The starting design was a nanobody directed against a putative tRNA (cytidine(34)-2'-O)-methyltransferase from Phycisphaerae. Every structure here was predicted, and every verdict on binding was computed from those structures rather than measured. Residues are numbered sequentially along each chain, not by an antibody scheme.

Target: MSNSPTLPPAHRLKIAMVEPEIPQNVGNIARLCAVAGAQLHLVRPLGFVLSDRHMRRAGMDYLEKMPPIVHDDLPQFKNILAGGRYWLCTARSGTAMWHVKFSPDDWLIFGKETQGLARDWLDHEPLRVVTIPMIPGARCLNVSSAAAIVLYEALRQIHPAAPPPLHL

Starting nanobody: QVQLQESGGGLVQPGGSLRLSCAASGSISSFNILGWYRQDPGKGRELVALIDSDGDTEYAGSVKGRFTISRDNAKNTVYLEMSSLKPEDTAVYYCNAKKYLDSDGLTQFWGQGTQVTVSS

Predicted complex (target, then binder):
Amino acid sequence: MSNSPTLPPAHRLKIAMVEPEIPQNVGNIARLCAVAGAQLHLVRPLGFVLSDRHMRRAGMDYLEKMPPIVHDDLPQFKNILAGGRYWLCTARSGTAMWHVKFSPDDWLIFGKETQGLARDWLDHEPLRVVTIPMIPGARCLNVSSAAAIVLYEALRQIHPAAPPPLHL
Amino acid sequence: QVQLQESGGGLVQPGGSLRLSCAASGSISSFNILGWYRQDPGKGRELVALIDSDGDTEYAGSVKGRFTISRDNAKNTVYLEMSSLKPEDTAVYYCNAKKYLDSDGLTQFWGQGTQVTVSS
Repeated sequence: MSNSPTLPPAHRLKIAMVEPEIPQNVGNIARLCAVAGAQLHLVRPLGFVLSDRHMRRAGMDYLEKMPPIVHDDLPQFKNILAGGRYWLCTARSGTAMWHVKFSPDDWLIFGKETQGLARDWLDHEPLRVVTIPMIPGARCLNVSSAAAIVLYEALRQIHPAAPPPLHL
Repeated sequence: QVQLQESGGGLVQPGGSLRLSCAASGSISSFNILGWYRQDPGKGRELVALIDSDGDTEYAGSVKGRFTISRDNAKNTVYLEMSSLKPEDTAVYYCNAKKYLDSDGLTQFWGQGTQVTVSS
């Protein structure tokens, strides 16, 4: 694996969209995942038909080469998360993303566009809740923007360290 | 602005069939997604079926193989054909229409609902 400073570091990061409602956002995140080497997961129910042309237009060839993994429901998906490292990404209170320590195998989990992640999940896992800092009074970011920001903060952190400093 | 009116609900015995209709006051061809949802007292609304503008469909696992969603653009009507009905299908059924905005938002409309009761 190349460690070139112009390429993403090696990783197995995963993005999950829980009950996504707008196919354009799924398509945009699928493209993000393809160019960054992350794996995309979707958790049913979806608010659209999976083959919707809006999603396919946004994802283009990337959907064929890196199709998302689709899970039947949230309880089944939570069983897959068990024992792993996962972060619940929300606009609500939580740890600011640049204070979170990300690892190459982490899950980055995002909720539905209109409501985000379920409140009871956030309340039961407060140490896993991650936020993107925003100015006071700002609305939530579009989910595809939020996914890109958190993914690339994780990638920035796991990038191989700079050459050791010279000590004289 | 668009009004949706459901009809066709009622009382039916287990194993029976019903056809729900949803008449729109305007063109349904302008919506990206049409669907049926259902709600029991004390629970949130549950997705039943979706149909997009291309005619592609999605179903909840609990109804797959028993329910069929369809649309008639000329009549501005969405249908839900329900067969092999079970007591757990008892709910108020709502018609829903969604239009995606050019950002990350959506506009949606709901009907008033029609009661389906499946009892032995």

The nanobody sat mainly against a target loop running from Arg44 to Ser51. Framework Leu47 packed on the target's Pro45, CDR1 Ile33 on Phe48, and CDR2 Leu50 on Gly47 and Phe48. CDR2 also presented four acidic side chains: Asp52 lay against the target's Val49, Asp54 paired with Arg53, Asp56 hydrogen-bonded to Ser51, and Glu58 paired with Arg44 while touching Val49. In CDR3, Tyr100 rested on the target's Pro23 and Asp104 hydrogen-bonded to Asn142.

## Trial 1: positions 52 and 100

When Asp52→Tyr + Tyr100→Ala was applied to the starting design, predicted binding fell sharply. The variant could not be placed reliably on the target, so its contacts were unknown. A ring may have crowded the target's Val49, or alanine may have left Pro23 uncovered.

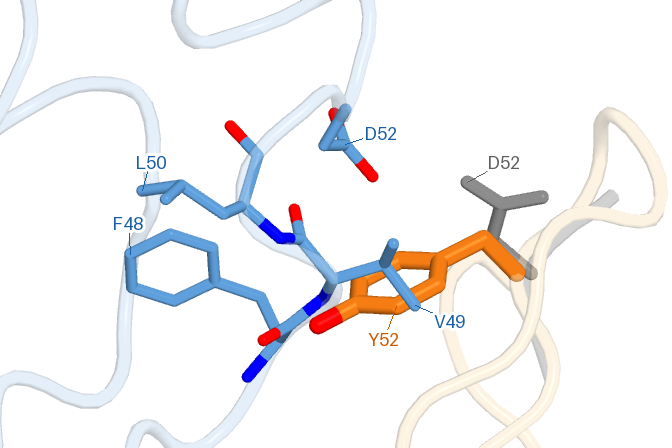
Asp52→Tyr, laid onto the earlier pose near target Phe48, Val49, Leu50 and Asp52, with the old side chain gray, the new one orange and target residues blue. Each close-up shows one of several predicted models, with close polar atoms joined by dashes; the text goes by what most predictions agree on, which may be fewer bonds.

## Trial 2: positions 33 and 58

For this binder, Ile33→Phe + Glu58→Asp hindered predicted binding. Phe33 reached beyond the target's Phe48 to Val49 and His54, while the shorter Asp58 kept both the Arg44 salt bridge and the Val49 contact. The binder's Asp52, however, lost its packing on Val49, perhaps displaced by the new ring.

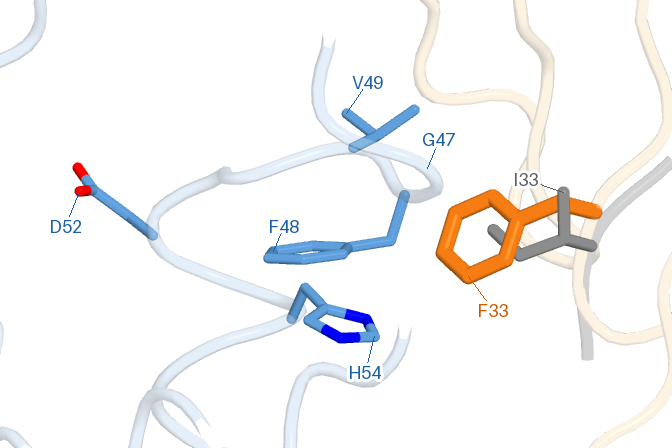
Ile33→Phe beside target Phe48, Val49 and His54.

## Trial 3: positions 104 and 106

Introduced into CDR3, Asp104→Gly + Leu106→Ser compromised the computed affinity. Glycine gave up the hydrogen bond and packing with the target's Asn142, making a backbone hydrogen bond to Asn25 instead. Leu106 had only brushed the target's Glu21 and Ile22, and serine still grazed Ile22, so the lost hold on Asn142 seemed the likelier cause.

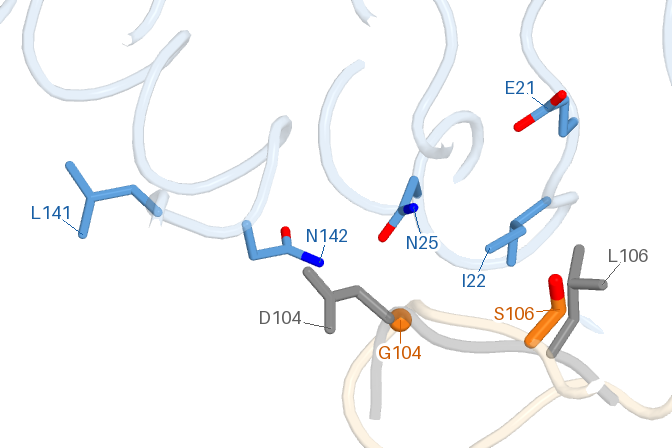
Asp104→Gly and Leu106→Ser near target Glu21, Ile22, Asn25 and Asn142.

## Trial 4: positions 98 and 105

The Lys98→Arg + Gly105→Arg variant was predicted to be better able to bind the target, and it became the current lead. Neither arginine explained this directly: like their predecessors, they merely skimmed the target's Gly47 and Ile22, respectively. Tyr100 gained a hydrogen bond to the Gly47 backbone, so CDR3 may have settled differently.

In this model, the binder's Asp52 hydrogen-bonded to His54, Asp54 paired with Arg57, and Asp56 paired with Arg53. Tyr100 covered the target's Ile22 as well as Pro23.

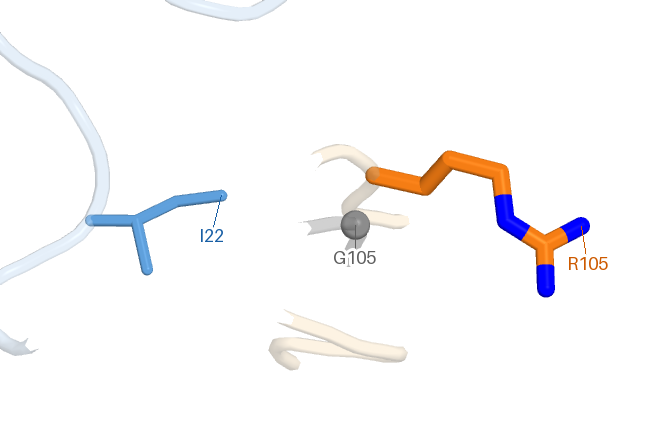
Gly105→Arg beside target Ile22.

## Trial 5: positions 52 and 54

With Asp52→Tyr + Asp54→Tyr applied to the current lead, expected binding dropped steeply. No dependable pose emerged. The two aspartates had engaged the target's Val49, His54, Arg53 and Arg57, and bulky, neutral rings were probably a poor match for this largely basic patch. Both variants containing Tyr52 had now failed to dock convincingly, though each carried a second substitution.

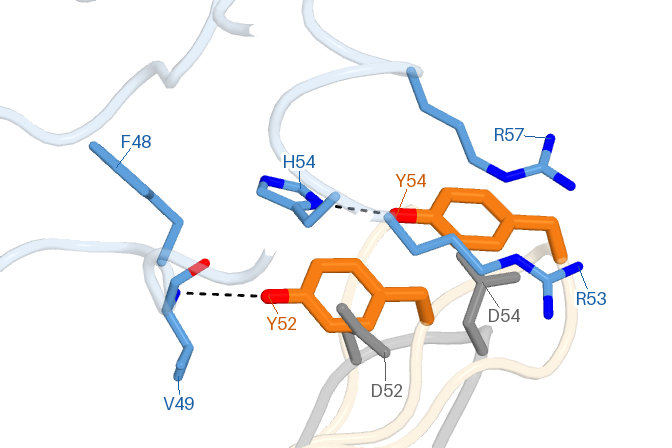
Asp52→Tyr and Asp54→Tyr with target Val49, Arg53, His54 and Arg57.

## Trial 6: positions 52 and 100

The pair Asp52→Gly + Tyr100→Leu hindered binding in the prediction. Gly52 could not hydrogen-bond to the target's His54 and hardly met Val49. Leu100 kept Pro23 but lost Ile22 and the bond to Gly47. Elsewhere, the binder's Leu50 gained packing on Gly47, while Glu58 lost a hydrogen bond to the target's backbone. Both substitutions removed contacts, so either could have been responsible.

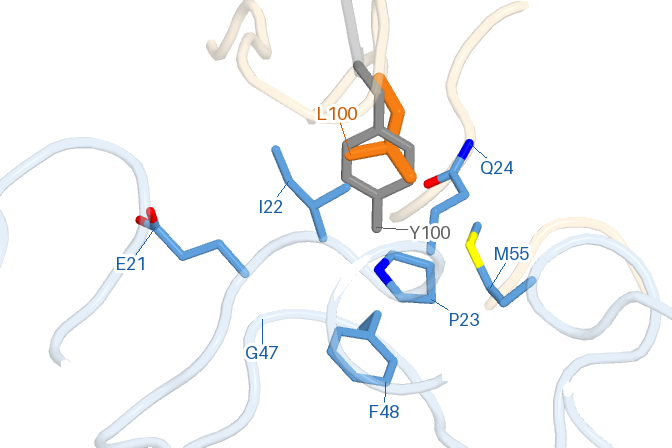
Tyr100→Leu near target Ile22, Pro23 and Gly47.

## Trial 7: positions 56 and 104

Introduced together, Asp56→Trp + Asp104→Trp severely compromised the modelled affinity. Trp56 lay against the target's Arg53 where there had been a salt bridge, and Trp104 spread over Cys140, Leu141 and Asn142 without the former hydrogen bond. The binder's Asp52 also lost its Val49 packing and His54 bond. Larger side chains apparently could not make up for the missing polar interactions.

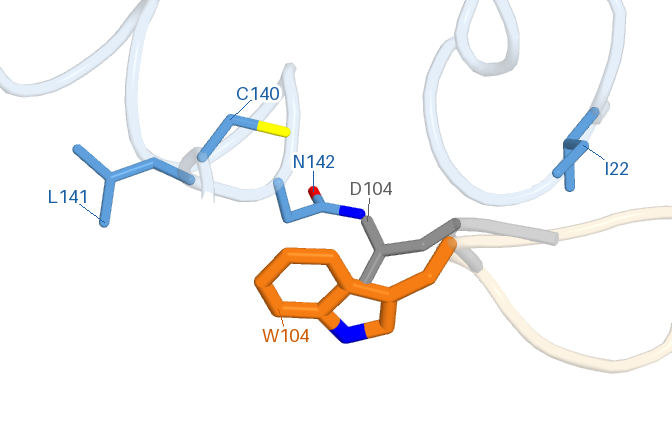
Asp104→Trp beside target Cys140, Leu141 and Asn142.

## Trial 8: positions 98 and 100

The Arg98→Lys + Tyr100→Phe variant was predicted to bind about as well as the current lead, which was retained. Lys98 skimmed the target's Gly47 as arginine had. Phe100 still covered Ile22 and Pro23 but, lacking a hydroxyl, made no bond to Gly47. This suggested that the ring mattered more than the hydrogen bond, and that arginine was not essential at 98.

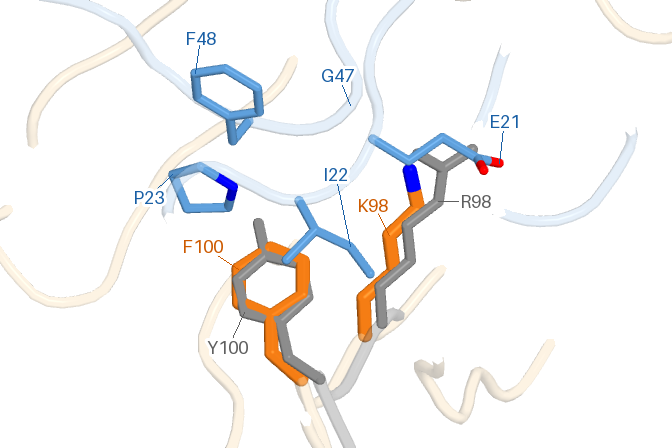
Tyr100→Phe and Arg98→Lys near target Ile22, Pro23 and Gly47.

## Trial 9: positions 56 and 102

When Asp56→Arg + Asp102→Ile was applied, computed binding went down markedly. Arg56 packed on the target's Ser51 but brought a positive charge close to Arg53, its predecessor's partner. The binder's Asp52 and Asp54 also lost their bonds to His54 and Arg57. Ile102 made no lasting contact, where aspartate had only grazed the target's Ile22. Repulsion in CDR2 probably outweighed the gains in CDR3, where Arg98 paired with Glu21 and Leu106 packed on Ile22.

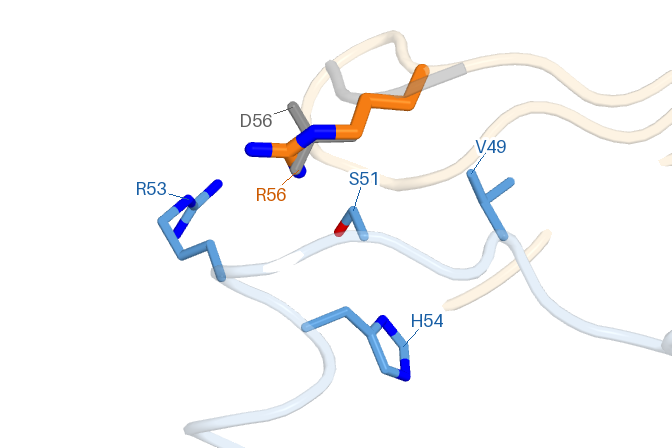
Asp56→Arg near target Ser51, Arg53 and His54.

## Trial 10: positions 33 and 100

For the current lead, Ile33→Tyr + Tyr100→Trp greatly hindered predicted binding. Tyr33 added packing on the target's Val49 and hydrogen bonds to its backbone and to target Asp52. Trp100 lost the Gly47 bond but extended to Gln24 and His54. Meanwhile, the binder's own Asp52 lost its Val49 packing and His54 bond, and Asp54 its Arg57 salt bridge. As in trial 2, a ring at 33 coincided with a disturbed CDR2, although the tryptophan could also have intruded.

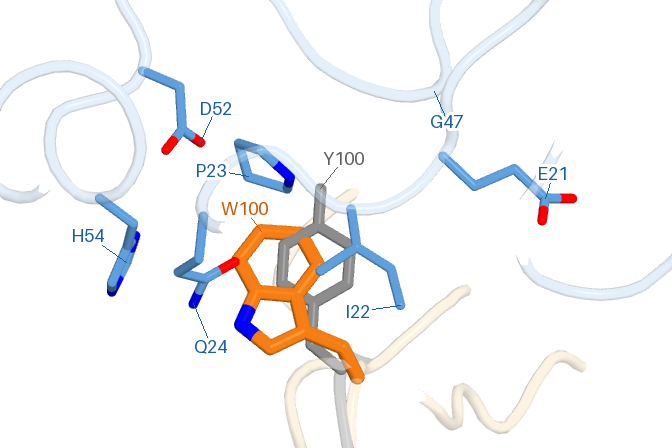
Tyr100→Trp among target Ile22, Pro23, Gln24 and His54.

## Trial 11: positions 51 and 104

Introduced into the binder, Ile51→Met + Asp104→Thr lowered the expected affinity. Neither residue at 51 touched the target consistently. Thr104 still packed on the target's Asn142 but made no hydrogen bond to it, and the bonds from Asp52 to His54 and Tyr100 to Gly47 also disappeared. The branched threonine may have held its hydroxyl unfavorably, though an indirect effect of methionine remained possible.

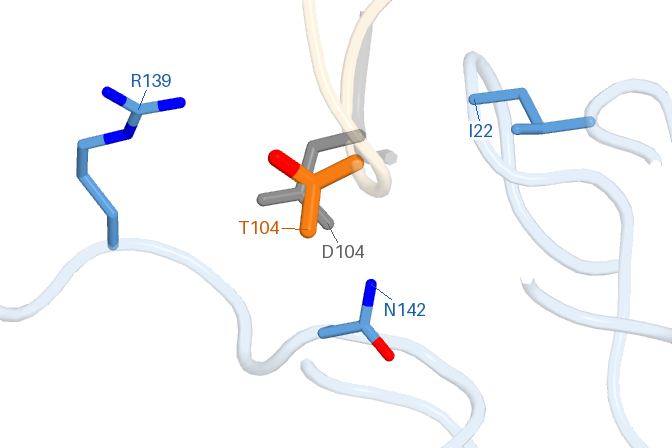
Asp104→Thr near target Ile22, Arg139 and Asn142.

## Trial 12: positions 98 and 100

The Arg98→Lys + Tyr100→Asn variant was predicted to be less able to bind the target. Lys98 had no consistent contact, and Asn100 kept the target's Ile22 but lost Pro23 and the Gly47 bond. Because the same lysine had been tolerated beside Phe100 in trial 8, the decline pointed to asparagine, probably too small and polar to cover this nonpolar patch.

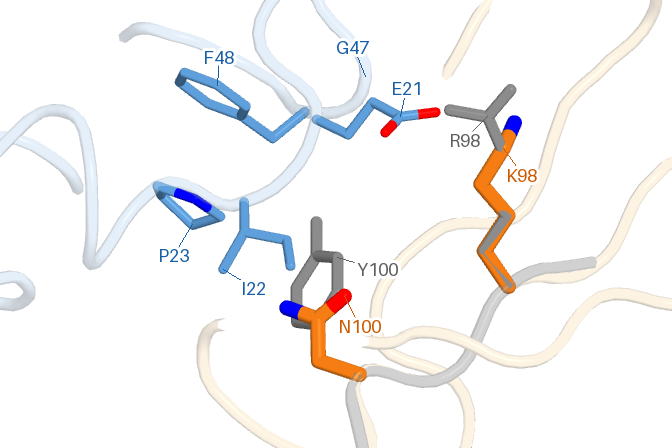
Tyr100→Asn and Arg98→Lys near target Ile22, Pro23 and Gly47.

## Trial 13: positions 104 and 108

With Asp104→Ser + Gln108→Asp applied, modelled binding stayed roughly flat, and the current lead stood. Ser104 lost the packing on the target's Asn142 but preserved the hydrogen bond, suggesting that this bond mattered more than a negative charge. Position 108 made no regular contact before or after. Elsewhere, the binder's Leu50 gained packing on Gly47 as Tyr100 lost its bond there.

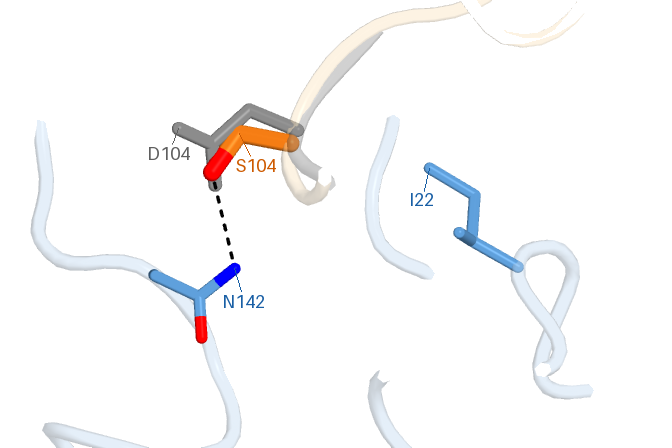
Asp104→Ser beside target Ile22 and Asn142.

## Trial 14: positions 54 and 106

For this binder, Asp54→Thr + Leu106→Gly was predicted to hinder binding severely. Asp54 had packed on the target's Arg53 and paired with Arg57, while Leu106 had packed on Glu21 and Thr114; neither replacement kept a stable contact. Hydrogen bonds from the binder's Asp52 to His54 and Ser103 to Asn142 went too. CDR2 and CDR3 each seemed to have lost a support, and their shares could not be separated.

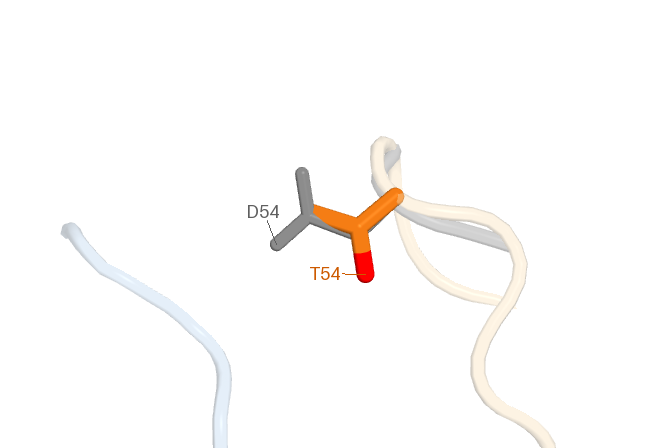
Asp54→Thr, with the old binder laid onto the new pose and no target residue near enough to draw.

## Trial 15: positions 58 and 108

Introduced together, Glu58→Phe + Gln108→Lys improved the computed affinity, and the variant became the current lead. Phe58 packed on the target's Arg44, giving up the salt bridge, the Val49 contact and a hydrogen bond to the backbone of target Leu50. Lys108 formed a salt bridge with Glu21, which glutamine had not engaged. Leu106 gained packing on Ile22, while Tyr100 lost its Gly47 bond. Aromatic rings can sit favorably against arginine, so the ring, the new charge pair or both may have helped.

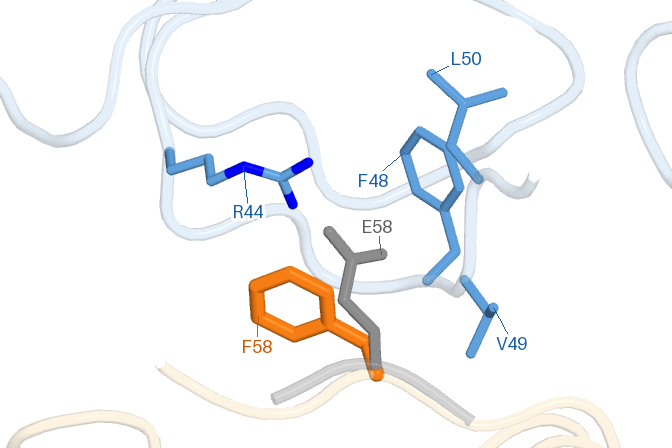
Glu58→Phe near target Arg44, Phe48, Val49 and Leu50.

## Trial 16: positions 104 and 107

The Asp104→Asn + Thr107→Asp variant was expected to be about as able to bind as the current lead, and was not carried forward. Asn104, similar in shape to aspartate but neutral, kept both the packing and the hydrogen bond with the target's Asn142. Position 107 stayed clear of the target. Again, the charge at 104 appeared dispensable.

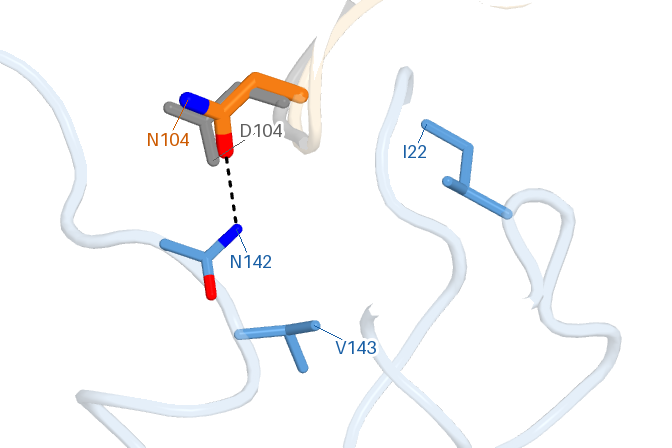
Asp104→Asn beside target Ile22, Asn142 and Val143.

## The resulting design

The best design overall came from trial 15 and carried Glu58→Phe + Lys98→Arg + Gly105→Arg + Gln108→Lys. Its interface was modelled with confidence, and it was predicted to bind far better than the starting design.

Final nanobody: QVQLQESGGGLVQPGGSLRLSCAASGSISSFNILGWYRQDPGKGRELVALIDSDGDTFYAGSVKGRFTISRDNAKNTVYLEMSSLKPEDTAVYYCNARKYLDSDRLTKFWGQGTQVTVSS

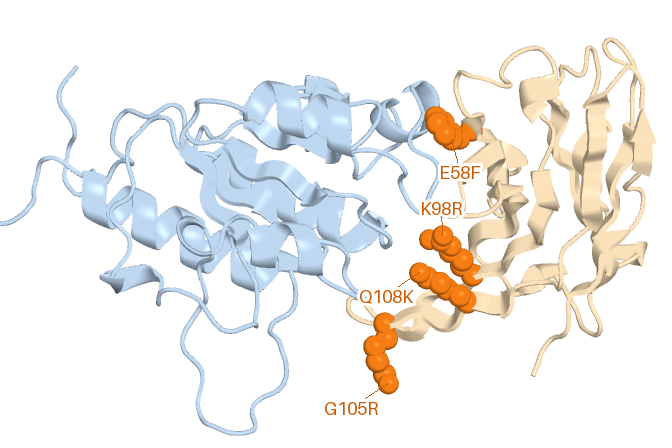
The final complex, with the target pale blue, the binder pale orange and side chains that differ from the start as orange spheres.

Although substitutions always came in pairs, the predictions favored a recognizable pattern. In CDR2, aspartates at 52, 54 and 56 suited the target's His54, Arg57 and Arg53. Nonpolar Ile33, Leu47 and Leu50 covered the target's Phe48 and Pro45, and Phe58 could lie against Arg44. In CDR3, the models favored tyrosine or phenylalanine at 100 over Ile22 and Pro23, and an unbranched polar residue at 104 (aspartate, asparagine or serine) that hydrogen-bonded to Asn142 alongside Ser103. Leu106 packed on the target's Glu21, Ile22 and Thr114, with Lys108 supplying a positive partner for Glu21.

The predictions disfavored variants that replaced the three CDR2 aspartates, put positive charge beside the target's Arg53, placed a ring at 33 or tryptophan at 100, shrank 100 or 106, or gave up the hydrogen bond from 104 to Asn142.